The target is a DUF3343 domain-containing protein from Clostridium.

Target sequence: MNRYCLVVFKNTIGAIKGEQKLKEDNLDIEVMPTPSVITGSCGICIRFNENILINVKESIENNQLEINGLYIKNEEGFSRL

Starting minibinder sequence: SDKEVAREIKELIEEINDKIDKLMEAMREAVEANGGTPEALELLAKSTEILSNIQFDLVMIIKKLEKIIN

Predicted starting complex, target first:
Amino acid sequence: MNRYCLVVFKNTIGAIKGEQKLKEDNLDIEVMPTPSVITGSCGICIRFNENILINVKESIENNQLEINGLYIKNEEGFSRL
Amino acid sequence: SDKEVAREIKELIEEINDKIDKLMEAMREAVEANGGTPEALELLAKSTEILSNIQFDLVMIIKKLEKIIN
């Protein structure tokens, strides 16, 4: 379980709301600075283990969170999901 | 009250984050409008990294304020 995912947001208000809602759903997530290679999004994003990707997607849908994208970290960098 | 002061400070920090969001967008648009030379793209990447770290620090402060508010 060495890969992790990022969800990125258009602005910081969205990122903070997203963190709050994901935590309320008891998902194990962490706020971090957005990697500079991921453009078009605000400077903070949410990191989580790939194991909970399905649960995070369900929470995003159920809470109607607006996101700019989902990414997974592999050996070559980030791939958009 | 301490909660109201904390709420006011949190709102100011959120306004700062919004300004940083807009600054990063403006920087990207300026680089794209000028053809995106390697030097401009490198400067954009370095500047974006600094601003992302600043926004992260500001979010950490918001979290401390939320402990006071809630």
């Amino acid at each position: 379980m060495n890969r992790y995912c990022l969800v990125v947001f258009k602005n910081t208000i969205g990122a903070i709301k997203g963190e709050q809602k994901l935590k309320e759903d008891n998902l194990d997530i962490e706020v971090m600075p957005t990697p500079s290679v991921i453009t078009g999004s605000c400077g903070i994003c949410i990191r989580f283990n790939e194991n909970i990707l399905i649960n995070v997607k369900e929470s995003i849908e159920n809470n109607q969170l607006e996101i700019n994208g989902l990414y997974i970290k592999n050996e070559e960098g980030f791939s958009r999901l | 009250s301490d909660k109201e002061v904390a709420r006011e400070i949190k709102e100011l920090i959120e306004e700062i984050n919004d300004k940083i969001d807009k600054l990063m967008e403006a920087m990207r648009e300026a680089v794209e409008a000028n053809g995106g030379t390697p030097e401009a793209l490198e400067l954009l990447a370095k500047s974006t990294e600094i601003l992302s770290n600043i926004q992260f620090d500001l979010v950490m402060i918001i979290k401390k304020l939320e402990k006071i508010i809630n």

Every binding outcome here is computed from a predicted structure, and nothing is measured.

## Candidate 1

The binder takes aspartate in place of Glu49 and Glu66, and asparagine in place of Gln55. Predicted affinity is about the same, so the starting design remains the baseline. Gln55 rests against target Thr12 and hydrogen-bonds to the target's Gly43 backbone. The shorter asparagine instead bonds to Thr12 and meets target Ile44, while binder Asn53 settles against target Pro33, apparently an even trade.

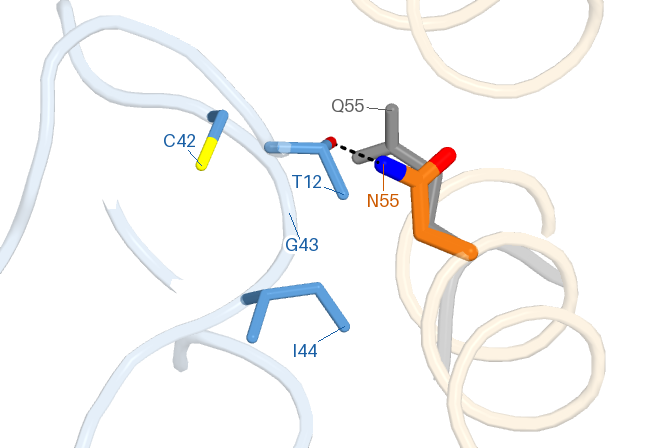
Asparagine (orange) in place of Gln55 (gray), with target Thr12, Gly43 and Ile44 (blue). Here and below, any dashes link polar atoms that lie close in one sampled model; the text goes by what most predictions agree on, which may be fewer bonds.

## Candidate 2

With leucine in place of Asn17, lysine in place of Met24 and tyrosine in place of Phe56, predicted affinity falls sharply. In the baseline, Asn17 touches target Thr12, Met24 grazes the target's Ser41–Gly43 loop, and Phe56 covers target Val31, Met32 and Pro33. The variant cannot be placed reliably, and no single mutation can be blamed.

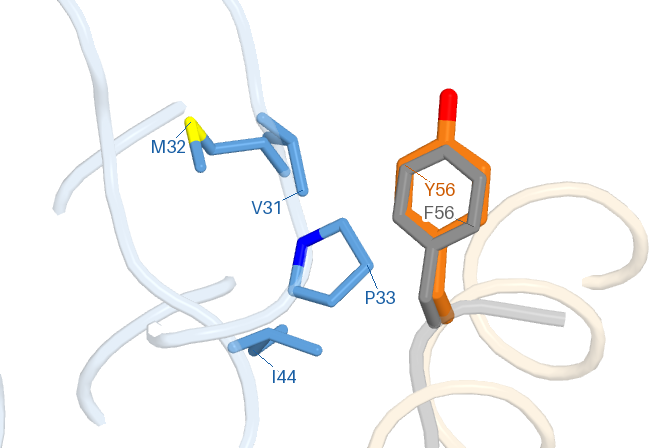
Tyrosine in place of Phe56, with target Val31, Met32 and Pro33.

## Candidate 3

Threonine in place of Ser52 is expected to reduce affinity greatly. The serine lies against target Gly43, and the variant yields no dependable complex. Threonine keeps the hydroxyl but adds a methyl branch, which suggests that space here is tight.

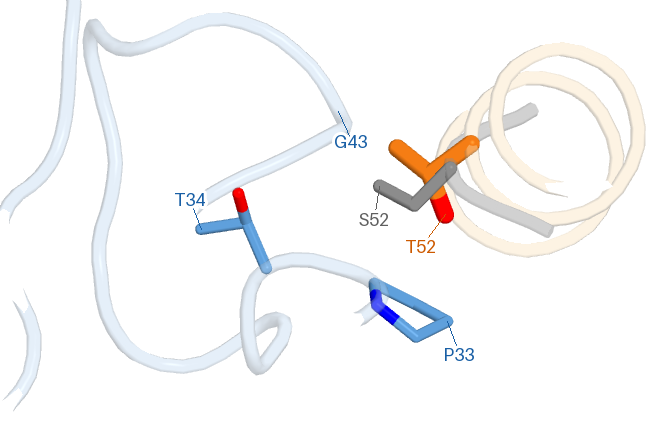
Threonine in place of Ser52, with target Pro33, Thr34 and Gly43.

## Candidate 4

A binder with serine in place of Asp21 and threonine in place of Met24 is predicted to bind far worse. Asp21 contacts target Asn11 and Thr12 and hydrogen-bonds to the Thr12 backbone. Both replacements are shorter and may fail to reach the target, though their placement is too uncertain to tell.

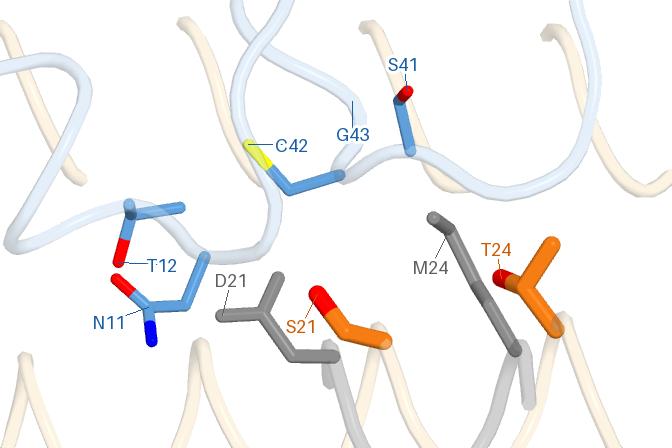
Serine in place of Asp21 and threonine in place of Met24, with target Asn11, Thr12 and Ser41–Gly43.

## Candidate 5

Alanine in place of Asp21 makes predicted affinity fall steeply, leaving no trustworthy binding arrangement. A methyl side chain cannot hydrogen-bond to the backbone of target Thr12, so this single mutation points to the aspartate as an anchor.

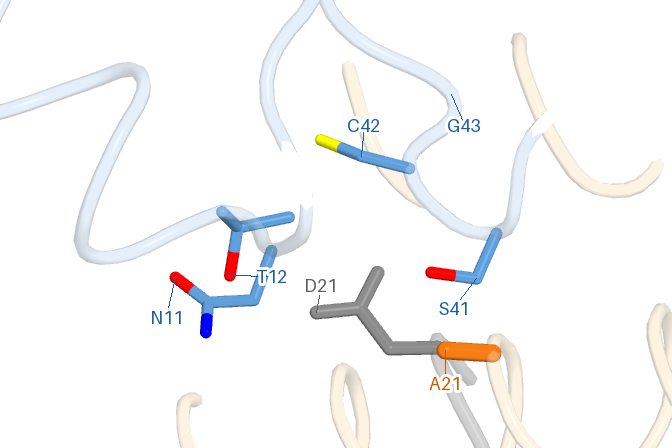
Alanine in place of Asp21, with target Asn11 and Thr12.

## Candidate 6

Glutamine in place of Asn53 leaves predicted affinity essentially unchanged. The longer amide turns a glancing touch on target Pro33 into fuller contact, apparently to little benefit, and is not kept.

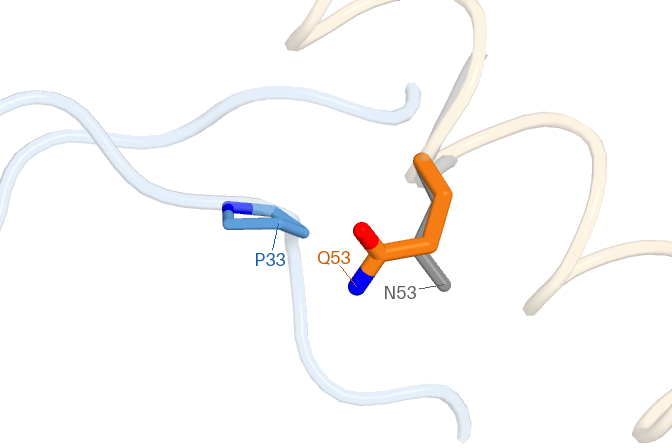
Glutamine in place of Asn53, with target Pro33.

## Candidate 7

Glutamate in place of Asp21, together with asparagine in place of Phe56, is expected to reduce affinity severely. No reliable complex emerges. Glutamate keeps the charge but may overshoot the target's Thr12 backbone, while asparagine removes the ring covering target Val31–Pro33. Either could be responsible.

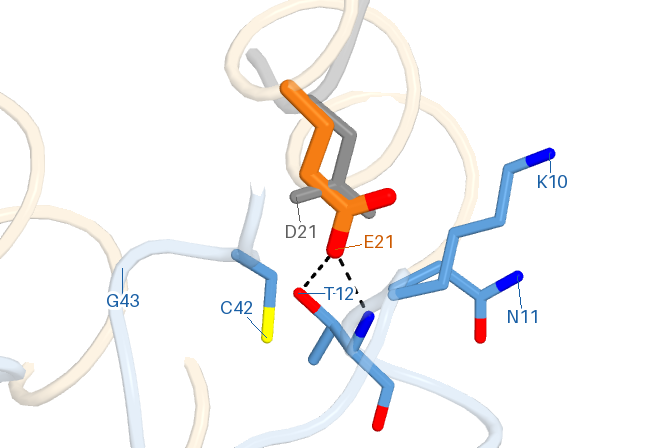
Glutamate in place of Asp21, with target Lys10, Asn11 and Thr12.

## Candidate 8

This candidate has asparagine in place of Leu41, histidine in place of Phe56 and aspartate in place of Glu66. It is predicted to bind better, and all three mutations enter the baseline. Histidine preserves the ring contact with target Val31, Met32 and Pro33 and adds a hydrogen bond to the Val31 backbone, which a phenyl ring cannot make. Binder positions 41 and 66 have no lasting target contact before or after, so His56 is the likeliest contributor, although it is not isolated here.

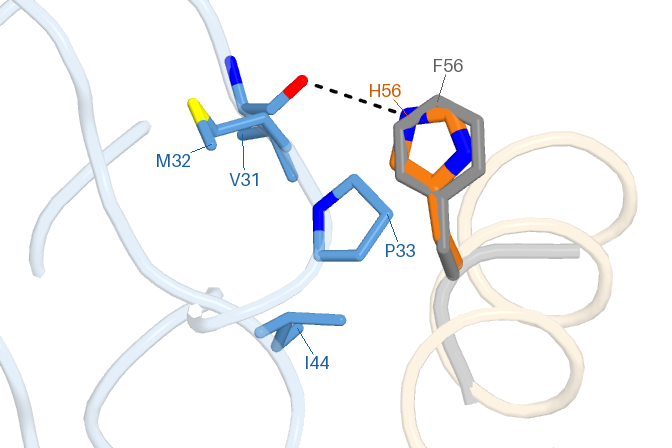
Histidine in place of Phe56, with target Val31, Met32 and Pro33.

## Candidate 9

Predicted affinity holds level with glycine in place of Asp57, and the baseline stands. Neither residue engages the target consistently. Binder Met60 gains contact with target Val31, without evident benefit.

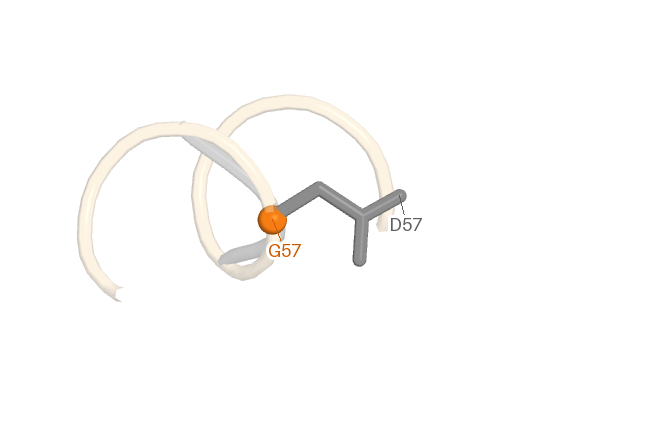
Glycine in place of Asp57, with no target residue near enough to draw.

## Candidate 10

With glutamine in place of both Asp21 and Arg28, and phenylalanine in place of Lys63, the design is predicted to bind much worse. In the baseline, Asp21 hydrogen-bonds to the backbone and side chain of target Thr12, Arg28 leans on target Gly40, and Lys63 forms a salt bridge with target Glu19. The variant's position is uncertain. Losing Asp21 could be enough, judging from the alanine result, but the other mutations may contribute.

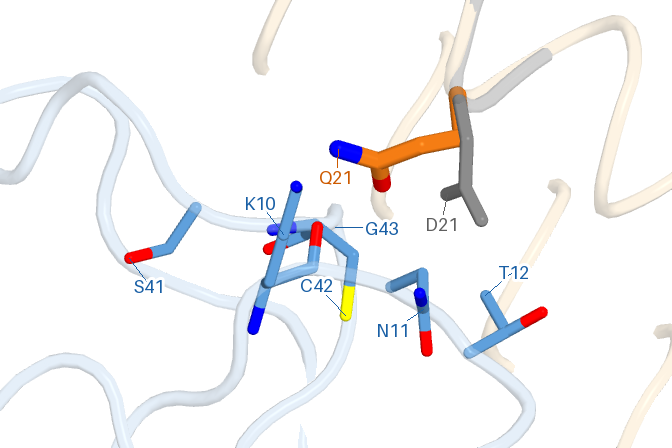
Glutamine in place of Asp21, overlaid on the baseline's pose, with target Asn11 and Thr12.

## Candidate 11

Predicted affinity falls with asparagine in place of Ser52. The serine fits against target Pro33 and Gly43 and hydrogen-bonds to the Gly43 backbone. Asparagine still touches Gly43, as binder Gln55 now does, but bonds to the target's Thr34 backbone instead, and binder His56 loses its bond to target Val31. As with threonine, a larger side chain seems to disturb a close fit.

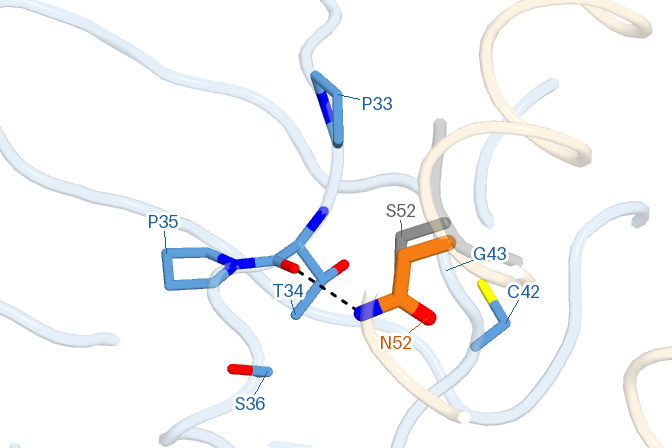
Asparagine in place of Ser52, with target Pro33, Thr34 and Gly43.

## Candidate 12

Threonine in place of Glu49 is predicted to bind about equally well and is not adopted. Glutamate has no persistent target contact and threonine only brushes target Ser36, consistent with a peripheral position.

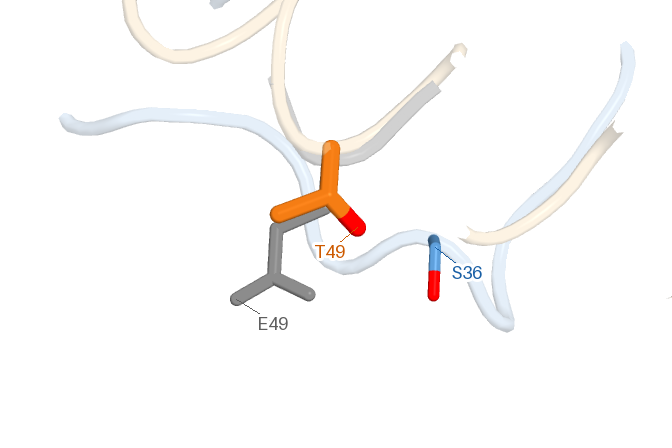
Threonine in place of Glu49, with target Ser36.

## Candidate 13

Histidine in place of Lys63 is expected to enhance affinity, and it joins the baseline. Lysine forms a salt bridge with target Glu19 but also sits near the positive charge of target Lys23. Histidine lies against Glu19 and hydrogen-bonds to it. Being mostly neutral, it probably keeps a useful partner while easing the repulsion.

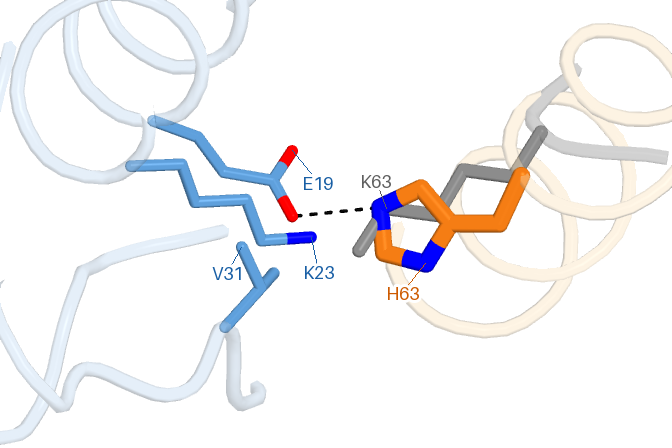
Histidine in place of Lys63, with target Glu19 and Lys23.

## Candidate 14

Glycine in place of Ala40 makes little difference to predicted affinity and is not carried forward. Neither residue maintains contact with the target.

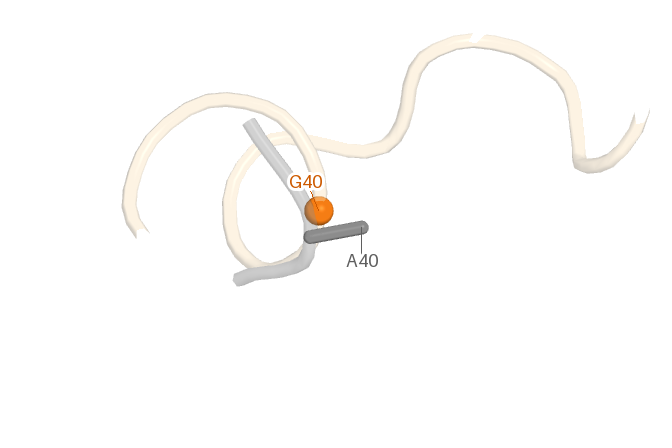
Glycine in place of Ala40, with no target residue near enough to draw.

## Candidate 15

The mutations are alanine in place of Asn17, lysine in place of Ala45 and proline in place of Ile62. Predicted affinity falls a long way. Locally, little changes: Ala17 still meets target Thr12, Pro62 still grazes target Ile16, and position 45 loses only a faint touch on target Ser36.

Elsewhere, binder Ser52 loses its packing against target Gly43, and His56 loses its bond to target Val31 and its contact with Met32. New contacts from binder Glu14 to target Ile13, and from Gln55 to target Thr12 and Ile44, do not compensate. Proline may distort the second helix, though its effect is not isolated.

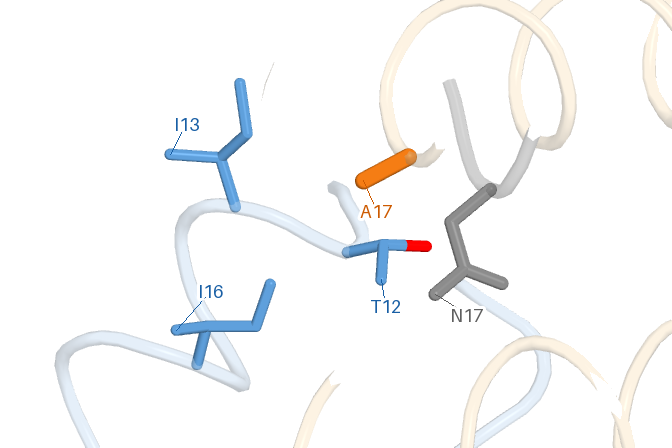
Alanine in place of Asn17, with target Thr12, Ile13 and Ile16.

## Candidate 16

With leucine in place of Glu14 and glutamine in place of Met60, predicted affinity rises, and both are carried forward. Glu14 has no regular target partner, whereas leucine lightly touches target Ile13 and Ile16, a nonpolar patch that plausibly suits it better. Position 60 makes no stable contact either way. Such light contacts explain the gain only partly, and neither mutation can take sole credit.

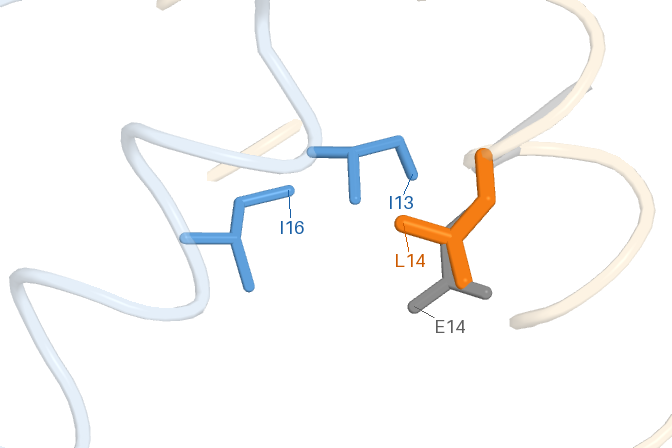
Leucine in place of Glu14, with target Ile13 and Ile16.

## Candidate 17

Phenylalanine in place of both Met24 and His56 is expected to reduce affinity. Position 24 contacts target Gly43 before and after. Phe56 still covers target Val31–Pro33 but lacks the backbone hydrogen bond, and binder Val59 loses contact with Val31. This supports a role for histidine's polar ring, although added bulk at position 24 may also matter.

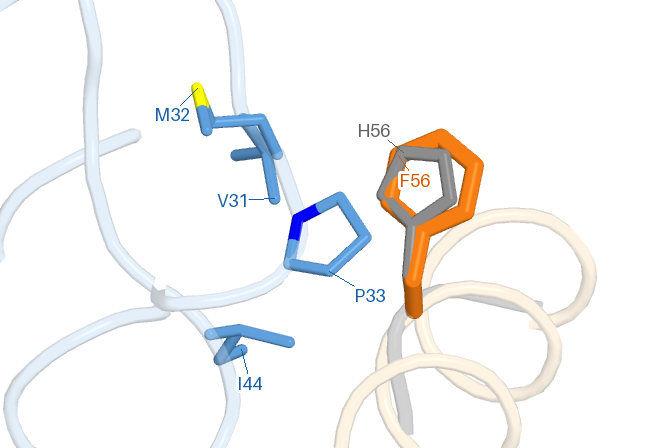
Phenylalanine in place of His56, with target Val31, Met32 and Pro33.

## Candidate 18

Given valine in place of Ala45 and arginine in place of Gln55, the design is predicted to bind far worse. Ala45 only skims target Ser36, while Gln55 hydrogen-bonds to the target's Gly43 backbone. A long, charged arginine may not fit where asparagine appears tolerated, but there is no reliable complex to confirm this.

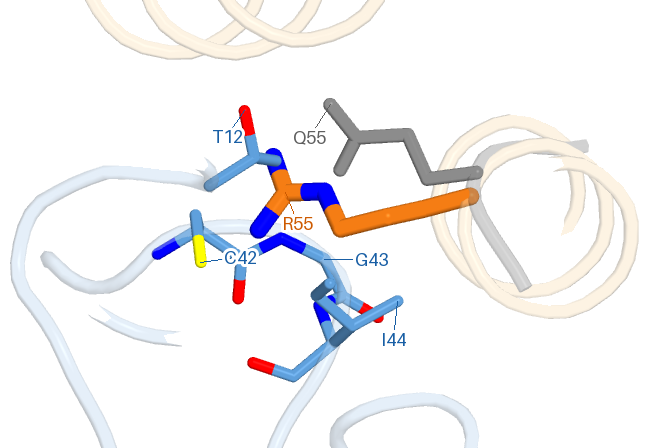
Arginine in place of Gln55, overlaid on the baseline's pose, with target Thr12, Gly43 and Ile44.

## The final design

Candidate 16 is the best overall and is predicted to bind far better than the start, with a confidently modelled interface. It carries Leu14, Asn41, His56, Gln60, His63 and Asp66.

Final sequence: SDKEVAREIKELILEINDKIDKLMEAMREAVEANGGTPEANELLAKSTEILSNIQHDLVQIIHKLDKIIN

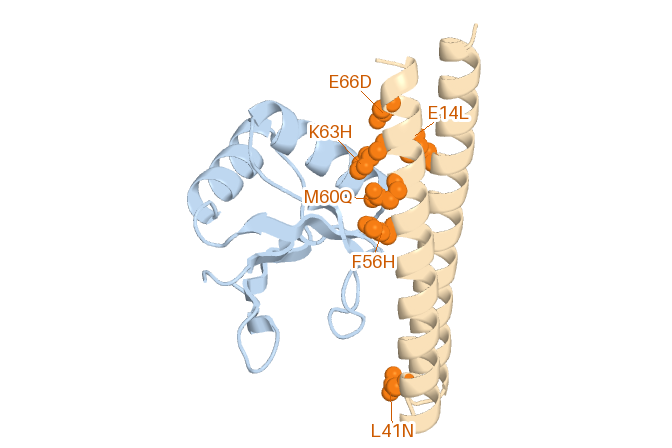
The final complex, with the target pale blue, the binder pale orange and side chains that differ from the start as orange spheres.

## What the predictions favor

The predictions favor side chains sized to hydrogen-bond with the target's backbone: binder Asp21 to target Thr12, Ser52 and Gln55 to target Gly43, and His56 to target Val31. At position 56, histidine supplies both a flat ring and a polar nitrogen. At binder position 63, it is preferred to lysine, probably because target Glu19 has a positive neighbor in Lys23.

Supporting contacts come from binder Asn17 on target Thr12, Met24 on target Gly43, and nonpolar Val59 on target Val31 and Ile44. Leucine at binder position 14 may help beside target Ile13 and Ile16.

The predictions argue against enlarging Ser52 or replacing Asp21, since every candidate that does either fares worse. Proline within the second helix and arginine at position 55 are also suspect, though each appears only alongside other mutations. The single mutations tried at binder positions 40, 49, 53 and 57 offer no predicted gain.